Substitutions in an antibody Fv designed against the transcriptional repressor DicA

Target, DicA from Eubacteriales: MVVDTFKLGNRLRELRENIHATQQELAEALEVSHSYYSRLEEGRRGMTLKTLYRLVDYYDTDANTILDIPKKEERKRGR

Starting Fv (VH and VL, each numbered sequentially): VH: EVQLQQSGPELEKPGASVKISCKASGYTFTSRSANWVKQSNGKSLEWIGNIYTGSGWTSYNQKFKGRATLTVDKSSSTAYMQLKSLTSEDSAVYYCARRRGPGLKFAYWGQGTTLTVSS VL: DIQMTQSPASLSASVGETVTITCRASKNINRRLAWYQQKQGKSPQLLVYNADNLAEGVPSRFSGSGSGTQFSLKINSLQPEDFGSYYCQHGLRPRWTFGGGTKLEIK

Structure prediction before any mutation:
């Protein structure tokens, strides 16, 4: 399945709002411009691997949680 | 259990270089940044920089840019900080640290590495 | 850079007393402030995050408060194990800066 940038943007917004952070706070923590981060949440810009690594570190979680993708052990290997 | 184990004390002369290690365990090393902090005179704390261990991307405090170099060895889960052109003002305790949870707070610290620079 | 001004630089108090340490940020940092405890010869340990959340295992006699630019760490009913140094640190953005520290001596 191709990554839906609008679904991903909504997920990023949910994560940020759950910790009561502003877009400016996220932009500063990730060392990106406010406009860059805002576009990520709007689905107007795709996420880079660099941004994914930074979000995983910032939220202290895993990439599956950021991307909203079930972990492998939750999906049967026998497809 | 998250653990950060640093290399032992260093004694160096002015003008030399030193490389301090921080071996991590208890978490996925390549999914987190490693941070370095200097403590001078047993009191002043200064952030030196960080490295995103999976990618190798670094960010430095401007005060240390050009003198400090952060690297990683992914296979040994070890972060390194090299400091060159040492002066007596570099005599300090150096810590590696890792964040926990959202925000930029350091919940896990190595035990510290004492560097003494003297003639 | 965001500068953190911490006071007092040192303080003495008796076991059982209540003390307060303050920290002022040069810029609004919302509630993105951490407190660390450092006992002599040891590494810093996280005590409080996001201004008023106690880190795991921290006794309830510790409390943090504040938002914006003014923050406090309060220690009720001081115990002998509470002596050492305390540091505030803003958690808003790189480059992170720390307060100058407060040395707490128990008599």
């Amino acid at each position: 399945m191709v990554v839906d940038t609008f679904k991903l943007g909504n997920r990023l917004r949910e994560l940020r709002e759950n910790i009561h952070a502003t877009q400016q706070e996220l932009a500063e923590a990730l060392e990106v411009s406010h406009s860059y981060y805002s576009r990520l949440e709007e689905g107007r810009r795709g996420m880079t691997l660099k941004t994914l690594y930074r979000l995983v570190d910032y939220y202290d979680t895993d990439a599956n949680t950021i991307l909203d993708i079930p972990k492998k052990e939750e999906r049967k290997r026998g497809r | 259990e998250v653990q950060l184990q640093q290399s032992g004390p260093e004694l160096e002369k002015p003008g030399a270089s030193v490389k301090i290690s921080c071996k991590a365990s208890g978490y996925t090393f390549t999914s987190r940044s490693a941070n370095w902090v200097k403590q001078s005179n047993g009191k002043s704390l200064e952030w030196i920089g960080n490295i995103y261990t999976g990618s190798g991307w670094t960010s430095y405090n401007q005060k240390f840019k050009g003198r400090a170099t952060l690297t990683v060895d992914k296979s040994s889960s070890t972060a390194y900080m090299q400091l060159k052109s040492l002066t007596s003002e570099d005599s300090a305790v150096y810590y590696c640290a890792r964040r926990r949870g959202p925000g930029l707070k350091f919940a896990y610290w190595g035990q510290g590495t004492t560097l003494t620079v003297s003639s | 850079d965001i500068q953190m001004t911490q006071s007092p630089a040192s303080l003495s108090a008796s076991v059982g007393e209540t003390v307060t340490i303050t920290c002022r940020a040069s810029k609004n940092i919302n509630r993105r402030l951490a407190w660390y405890q450092q006992k002599q010869g040891k590494s810093p340990q996280l005590l409080v995050y996001n201004a008023d959340n106690l880190a795991e295992g921290v006794p309830s006699r510790f409390s943090g408060s504040g938002s914006g630019t003014q923050f406090s760490l309060k220690i009720n009913s001081l115990q002998p194990e509470d002596f050492g140094s305390y540091y505030c640190q803003h958690g808003l953005r790189p480059r992170w800066t720390f307060g100058g520290g407060t040395k707490l001596e128990i008599k």

All structures and binding effects were computed rather than measured.

1. As a variant of the starting design, the first template, VH Ser31→Tyr was predicted to be a far weaker binder. The CDR-H1 serine had only grazed target Val56 and Asp57. The variant could not be placed reliably, leaving the cause unclear, and was discarded.

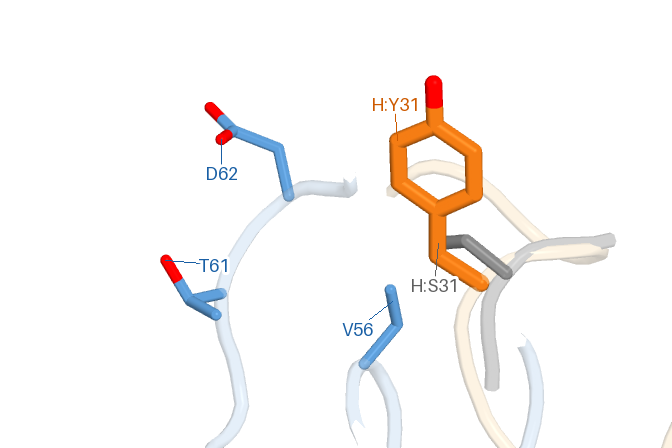
VH Ser31→Tyr superposed on the template pose near target Val56, Thr61 and Asp62, with the old side chain gray, the new one orange and target residues blue. The close-ups each come from a single predicted structure, whose polar contacts are dashed; the text follows the consensus of the predictions, so the two can differ.

2. With VH Arg32→Tyr, VH Arg99→Met and VL Pro94→Ala, predicted binding worsened greatly. The arginines had formed salt bridges with target Asp60 and Asp57, respectively, and the proline had rested against target Ala29 and Glu31. No dependable pose emerged. Removing two positive charges facing aspartates was a plausible cause, although no substitution was tested alone. The template was retained.

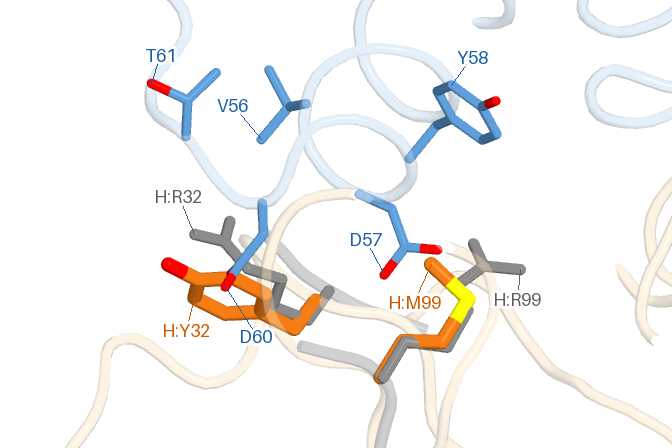
VH Arg32→Tyr and Arg99→Met superposed on the template pose near target Asp57, Asp60 and Thr61.

3. Next to the template, the VL Arg93→Tyr variant was predicted to bind worse and was set aside. This CDR-L3 arginine had packed against target Glu28 and paired with its charge. Tyrosine could not form that salt bridge, but its own contacts were uncertain, and its bulky ring might equally have been responsible.

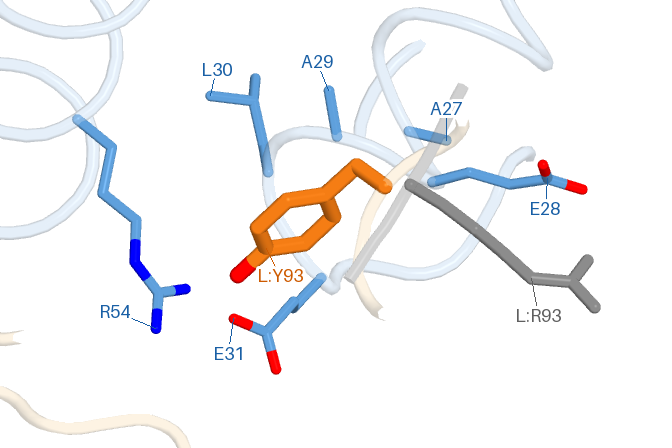
VL Arg93→Tyr superposed on the template pose near target Glu28, Ala29 and Glu31.

4. For VH Ser33→Asp with VH Gly103→Phe, the computed verdict was unfavorable, and neither was kept. The serine had hydrogen-bonded to target Asp57 through both backbone and side chain, while the glycine had brushed target Tyr58. The variant's pose was unresolved. Repulsion between aspartates or crowding in CDR-H3 could have contributed.

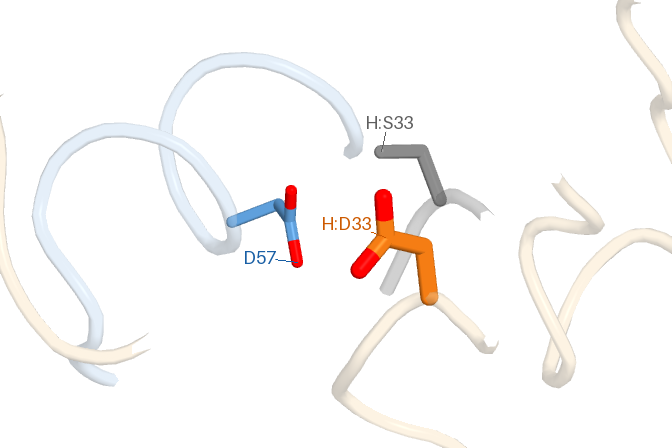
VH Ser33→Asp beside target Asp57.

5. The variant carrying VH Leu104→Phe and VL Leu92→Tyr was predicted to be a stronger binder and became the template. In CDR-H3, phenylalanine preserved the packing against target Ala29 and Tyr58. In CDR-L3, tyrosine kept the contact with target Glu25 and also reached Glu28. The broader aromatic side chains probably covered this helical surface more fully, although their contributions were not separated.

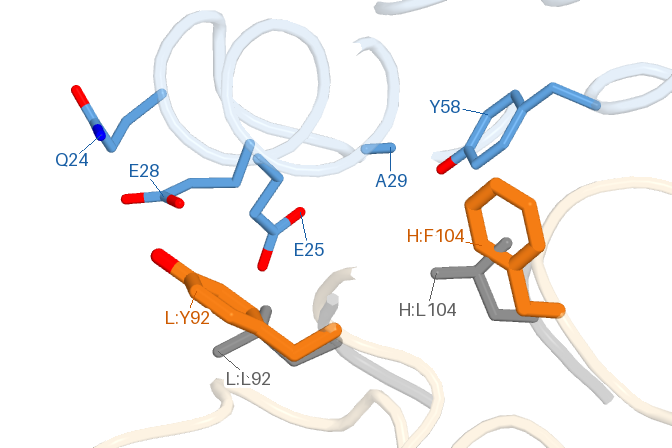
VL Leu92→Tyr and VH Leu104→Phe with target Glu25, Glu28, Ala29 and Tyr58.

6. With VH Arg32→Asn, VH Gly103→Arg and VL Ile29→Val, modelled binding worsened sharply, so the template stood. VH Arg32 had engaged target Asp60 and Thr61, VH Gly103 had shared a backbone hydrogen bond with target Tyr58, and VL Ile29 had scarcely met target Glu25. No reliable pose was obtained. Losing the salt bridge to target Asp60, or the glycine's backbone freedom, may have mattered.

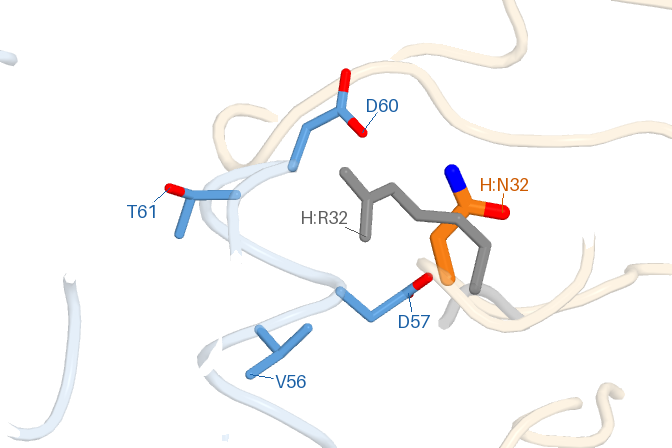
VH Arg32→Asn superposed on the template pose near target Asp60 and Thr61.

7. Compared with the template, the VL Arg93→Thr variant was predicted to bind better and was carried forward. Threonine only skimmed target Glu28, which lost its salt bridges to both VL Arg93 and VL Lys27, while VH Arg99 gained packing against target Asp60. Those bridges thus appeared dispensable. Together with step 3, this suggested that a compact residue suited the position, although the contacts did not fully explain the gain.

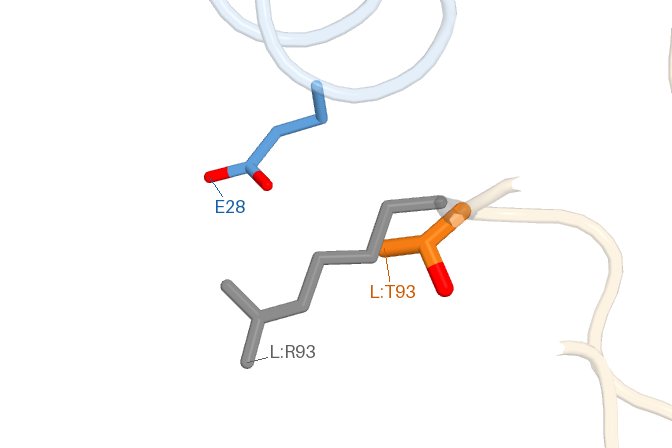
VL Arg93→Thr beside target Glu28.

8. For VH Ser33→Thr, VH Tyr52→Phe and VL Arg31→Asn, the predicted effect was strongly unfavorable, and the set was dropped. Threonine kept both hydrogen bonds to target Asp57 and added packing. The CDR-H2 ring shifted from target Arg54 and Asp57 to Tyr53 and Arg54, and VL position 31 lost a marginal contact with target Glu25. VH Arg32 and Arg99 also ceased to pack against target Asp60, and the latter against Tyr58, suggesting a wider loosening.

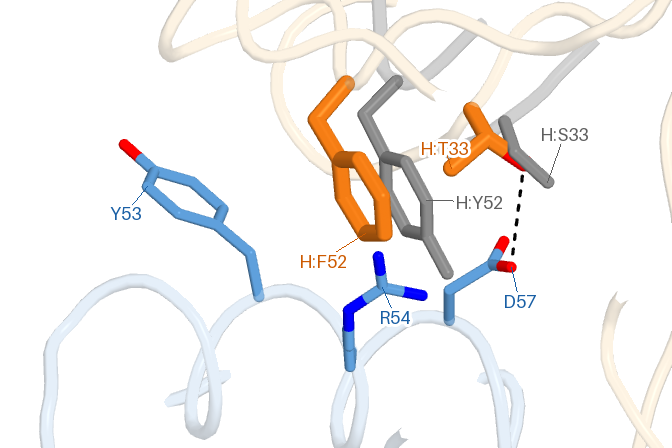
VH Tyr52→Phe and Ser33→Thr with target Tyr53, Arg54 and Asp57.

9. The variant combining VH Arg98→Asn and VH Arg99→Gly was computed to be a much weaker binder and was not kept. These CDR-H3 arginines had formed salt bridges with target Asp60 and Asp57, respectively, and the second had also packed against target Asp57, Tyr58 and Asp60. The new pose was uncertain, but short, neutral replacements presumably supplied neither the charge nor the reach.

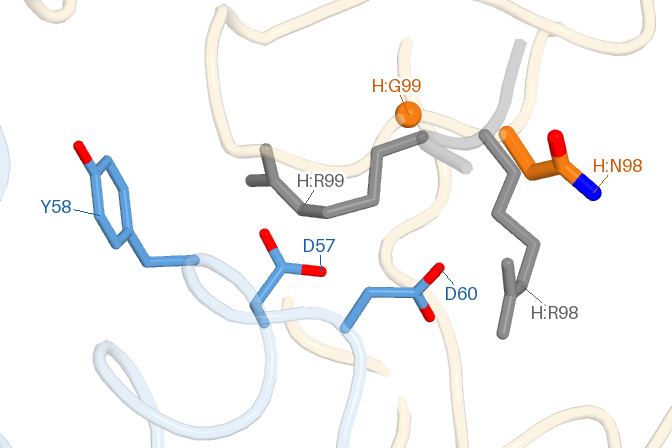
VH Arg98→Asn and Arg99→Gly with target Asp57, Tyr58 and Asp60.

10. With VH Ser31→Leu, predicted binding worsened markedly, leaving the template unchanged. As in step 1, a larger residue replaced a serine that lightly touched target Val56 and Asp57, and no trustworthy pose resulted. These sparse contacts did not account for the loss.

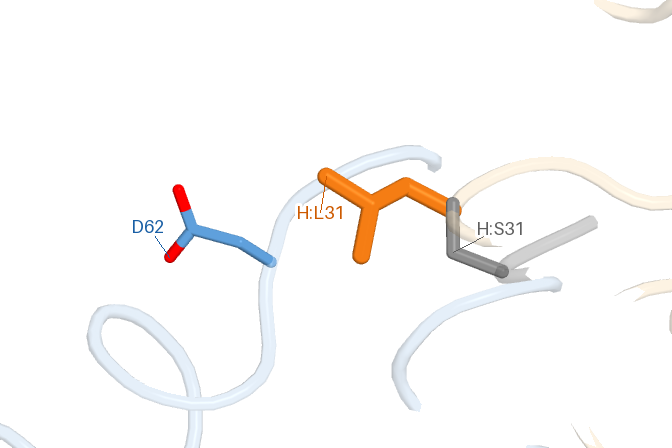
VH Ser31→Leu near target Asp62.

11. Relative to the template, the VL Arg95→Glu variant was expected to bind far worse and was rejected. The CDR-L3 arginine had made only glancing contact with target Glu31. The variant could not be positioned with confidence, but reversing the charge next to that glutamate plausibly introduced repulsion.

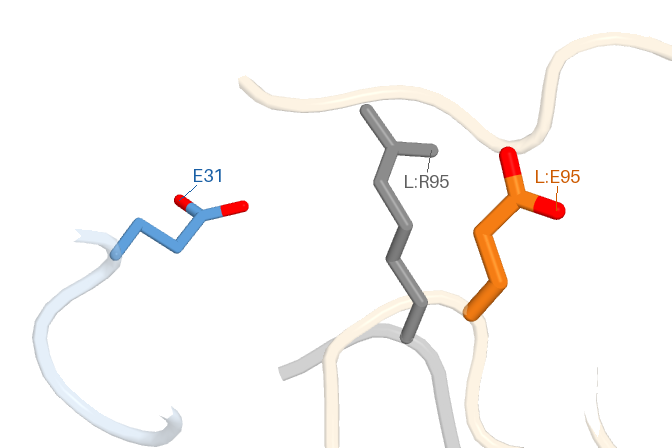
VL Arg95→Glu superposed on the template pose near target Glu31.

12. For VH Tyr52→Phe, VH Arg99→Lys and VL Trp96→Val, the computed verdict was favorable, and all three entered the template. Phenylalanine kept the packing against target Arg54 and Asp57 and added Tyr53. Lysine gave up the salt bridge to target Asp57 and the packing against Asp60, but hydrogen-bonded to the backbone of Tyr58 as well as Asp57. VL position 96 made no stable contact before or after. Elsewhere, VH Trp57 regained packing against target Leu49, and VL Arg95 formed a salt bridge with target Glu31. The loops may have settled more closely, but no single substitution could be credited.

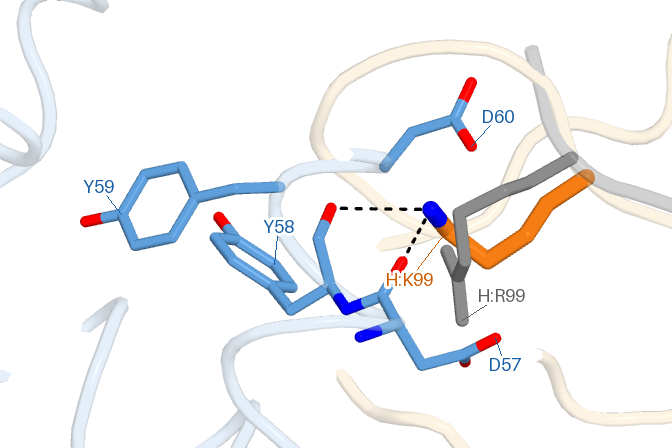
VH Arg99→Lys with target Asp57, Tyr58, Tyr59 and Asp60.

13. As a variant of the template, VH Ser33→Thr was predicted to be about equally effective and was not adopted. Both hydrogen bonds to target Asp57 persisted, as suited an exchange between small hydroxyl residues. Threonine gained packing against that aspartate while VH Phe52 lost it, so the changes may have cancelled.

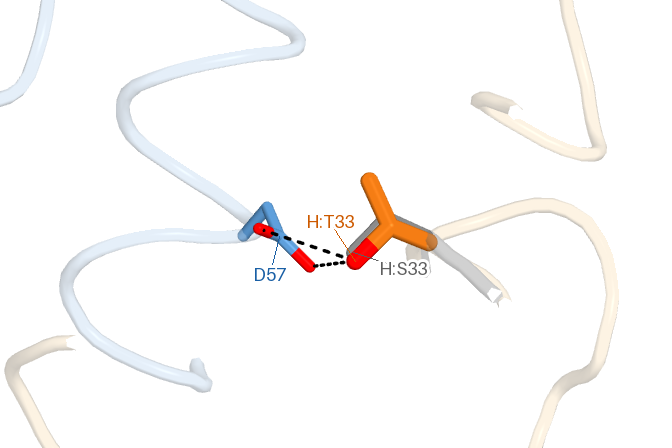
VH Ser33→Thr beside target Asp57.

14. With VH Trp57→Tyr, VH Gly101→Arg and VL Arg95→Lys, modelled binding worsened greatly, and the template was retained. The Fv adopted a different pose. Tryptophan had covered target Leu49, Lys50 and Tyr53, whereas tyrosine lay against target Asp62 and Lys71 and hydrogen-bonded to Asn64. VH position 101 exchanged its backbone hydrogen bond to target Asp60 for bonds to the backbone of Tyr58 and Tyr59. VL Lys95 lacked the bridge to target Glu31. Several anchors were thus lost together, and the trigger could not be identified.

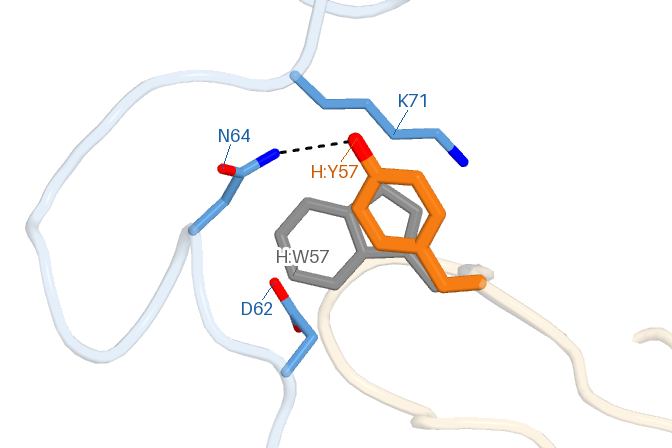
VH Trp57→Tyr near target Asp62, Asn64 and Lys71, with the template superposed on the variant's pose.

15. Next to the template, the variant with VH Ser31→Leu and VH Ser33→Thr was predicted to bind about equally well and was not taken forward. Leucine, like serine, only grazed target Val56, and threonine engaged target Asp57 as in step 13. The contrast with step 10 suggested that tolerance of leucine depended on the surrounding sequence.

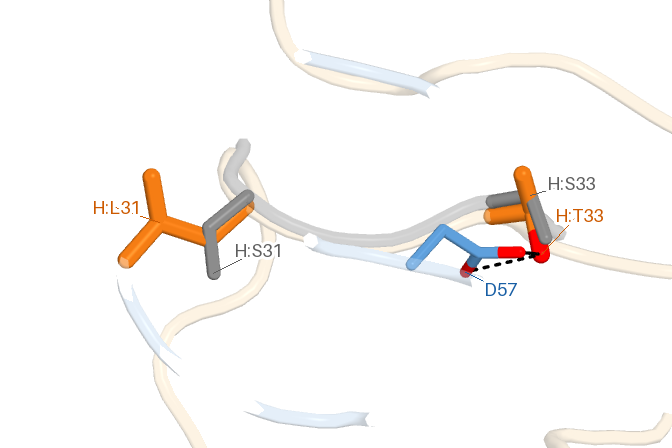
VH Ser31→Leu and Ser33→Thr with target Asp57.

16. For VH Ser55→Ala, VH Ser59→Leu and VH Arg100→Ser, the predicted effect was neutral, and the template stood. Alanine lost a faint contact with target Tyr53, leucine packed against target Glu31 where serine had only brushed it, and VH position 100 remained at the edge of target Asp60. These positions appeared peripheral, although opposing effects could have been masked.

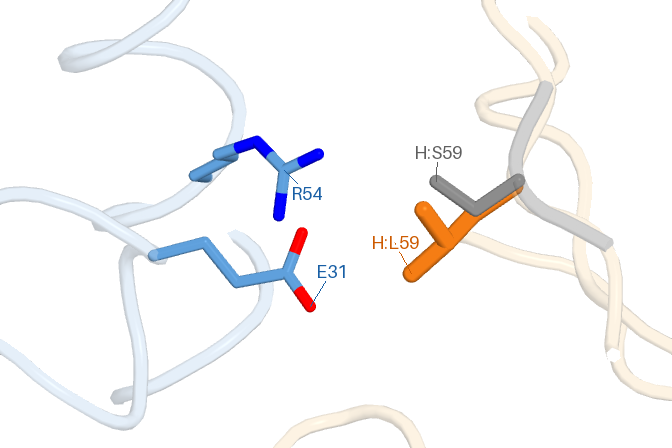
VH Ser59→Leu with target Glu31 and Arg54.

The best design was the template from step 12, which was predicted to bind far better than the starting Fv, with a confidently modelled interface. It carried VH Tyr52→Phe, Arg99→Lys and Leu104→Phe, together with VL Leu92→Tyr, Arg93→Thr and Trp96→Val.

Final Fv: VH: EVQLQQSGPELEKPGASVKISCKASGYTFTSRSANWVKQSNGKSLEWIGNIFTGSGWTSYNQKFKGRATLTVDKSSSTAYMQLKSLTSEDSAVYYCARKRGPGFKFAYWGQGTTLTVSS VL: DIQMTQSPASLSASVGETVTITCRASKNINRRLAWYQQKQGKSPQLLVYNADNLAEGVPSRFSGSGSGTQFSLKINSLQPEDFGSYYCQHGYTPRVTFGGGTKLEIK

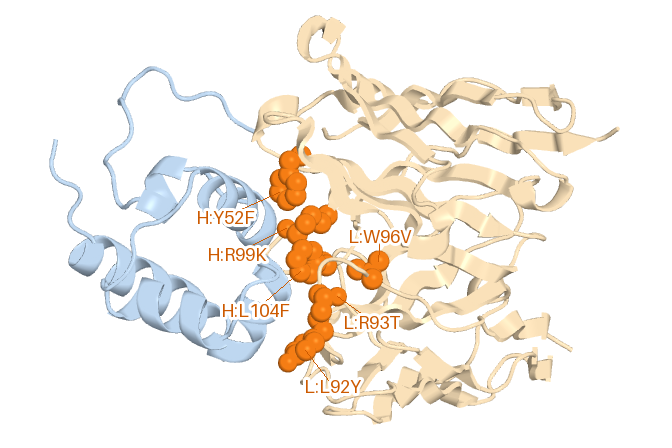
The final complex, with the target pale blue, the Fv pale orange and side chains differing from the start shown as orange spheres.

Overall, the predictions favored positive charges facing the target's acidic residues: VH Arg32 and Arg98 at Asp60, VL Arg32 at Glu25, and VL Arg95 at Glu31. Around target Asp57 and Tyr58, they favored serine or threonine at VH 33 and a long basic residue at VH 99, with VH Gly101 and Gly103 supplying backbone hydrogen bonds nearby.

The preferred packing came from rings. VH Phe52 and Trp57 flanked target Tyr53, VH Phe104 covered target Ala29 and Tyr58, and VL Tyr92 spanned target Glu25 and Glu28. VH Pro102 met target Ile19 and Tyr59, and VL Pro94 met target Ala29 and Glu31. At VL 93, compact threonine was preferred to a salt-bridging arginine.

The predictions disfavored glutamate at VL 95, tyrosine at VL 93 and, in two of three settings, a large residue at VH 31. They also disfavored combinations that removed the charges at VH 32, 98 or 99, placed an acid at VH 33, or replaced the CDR-H3 glycines with bulky residues.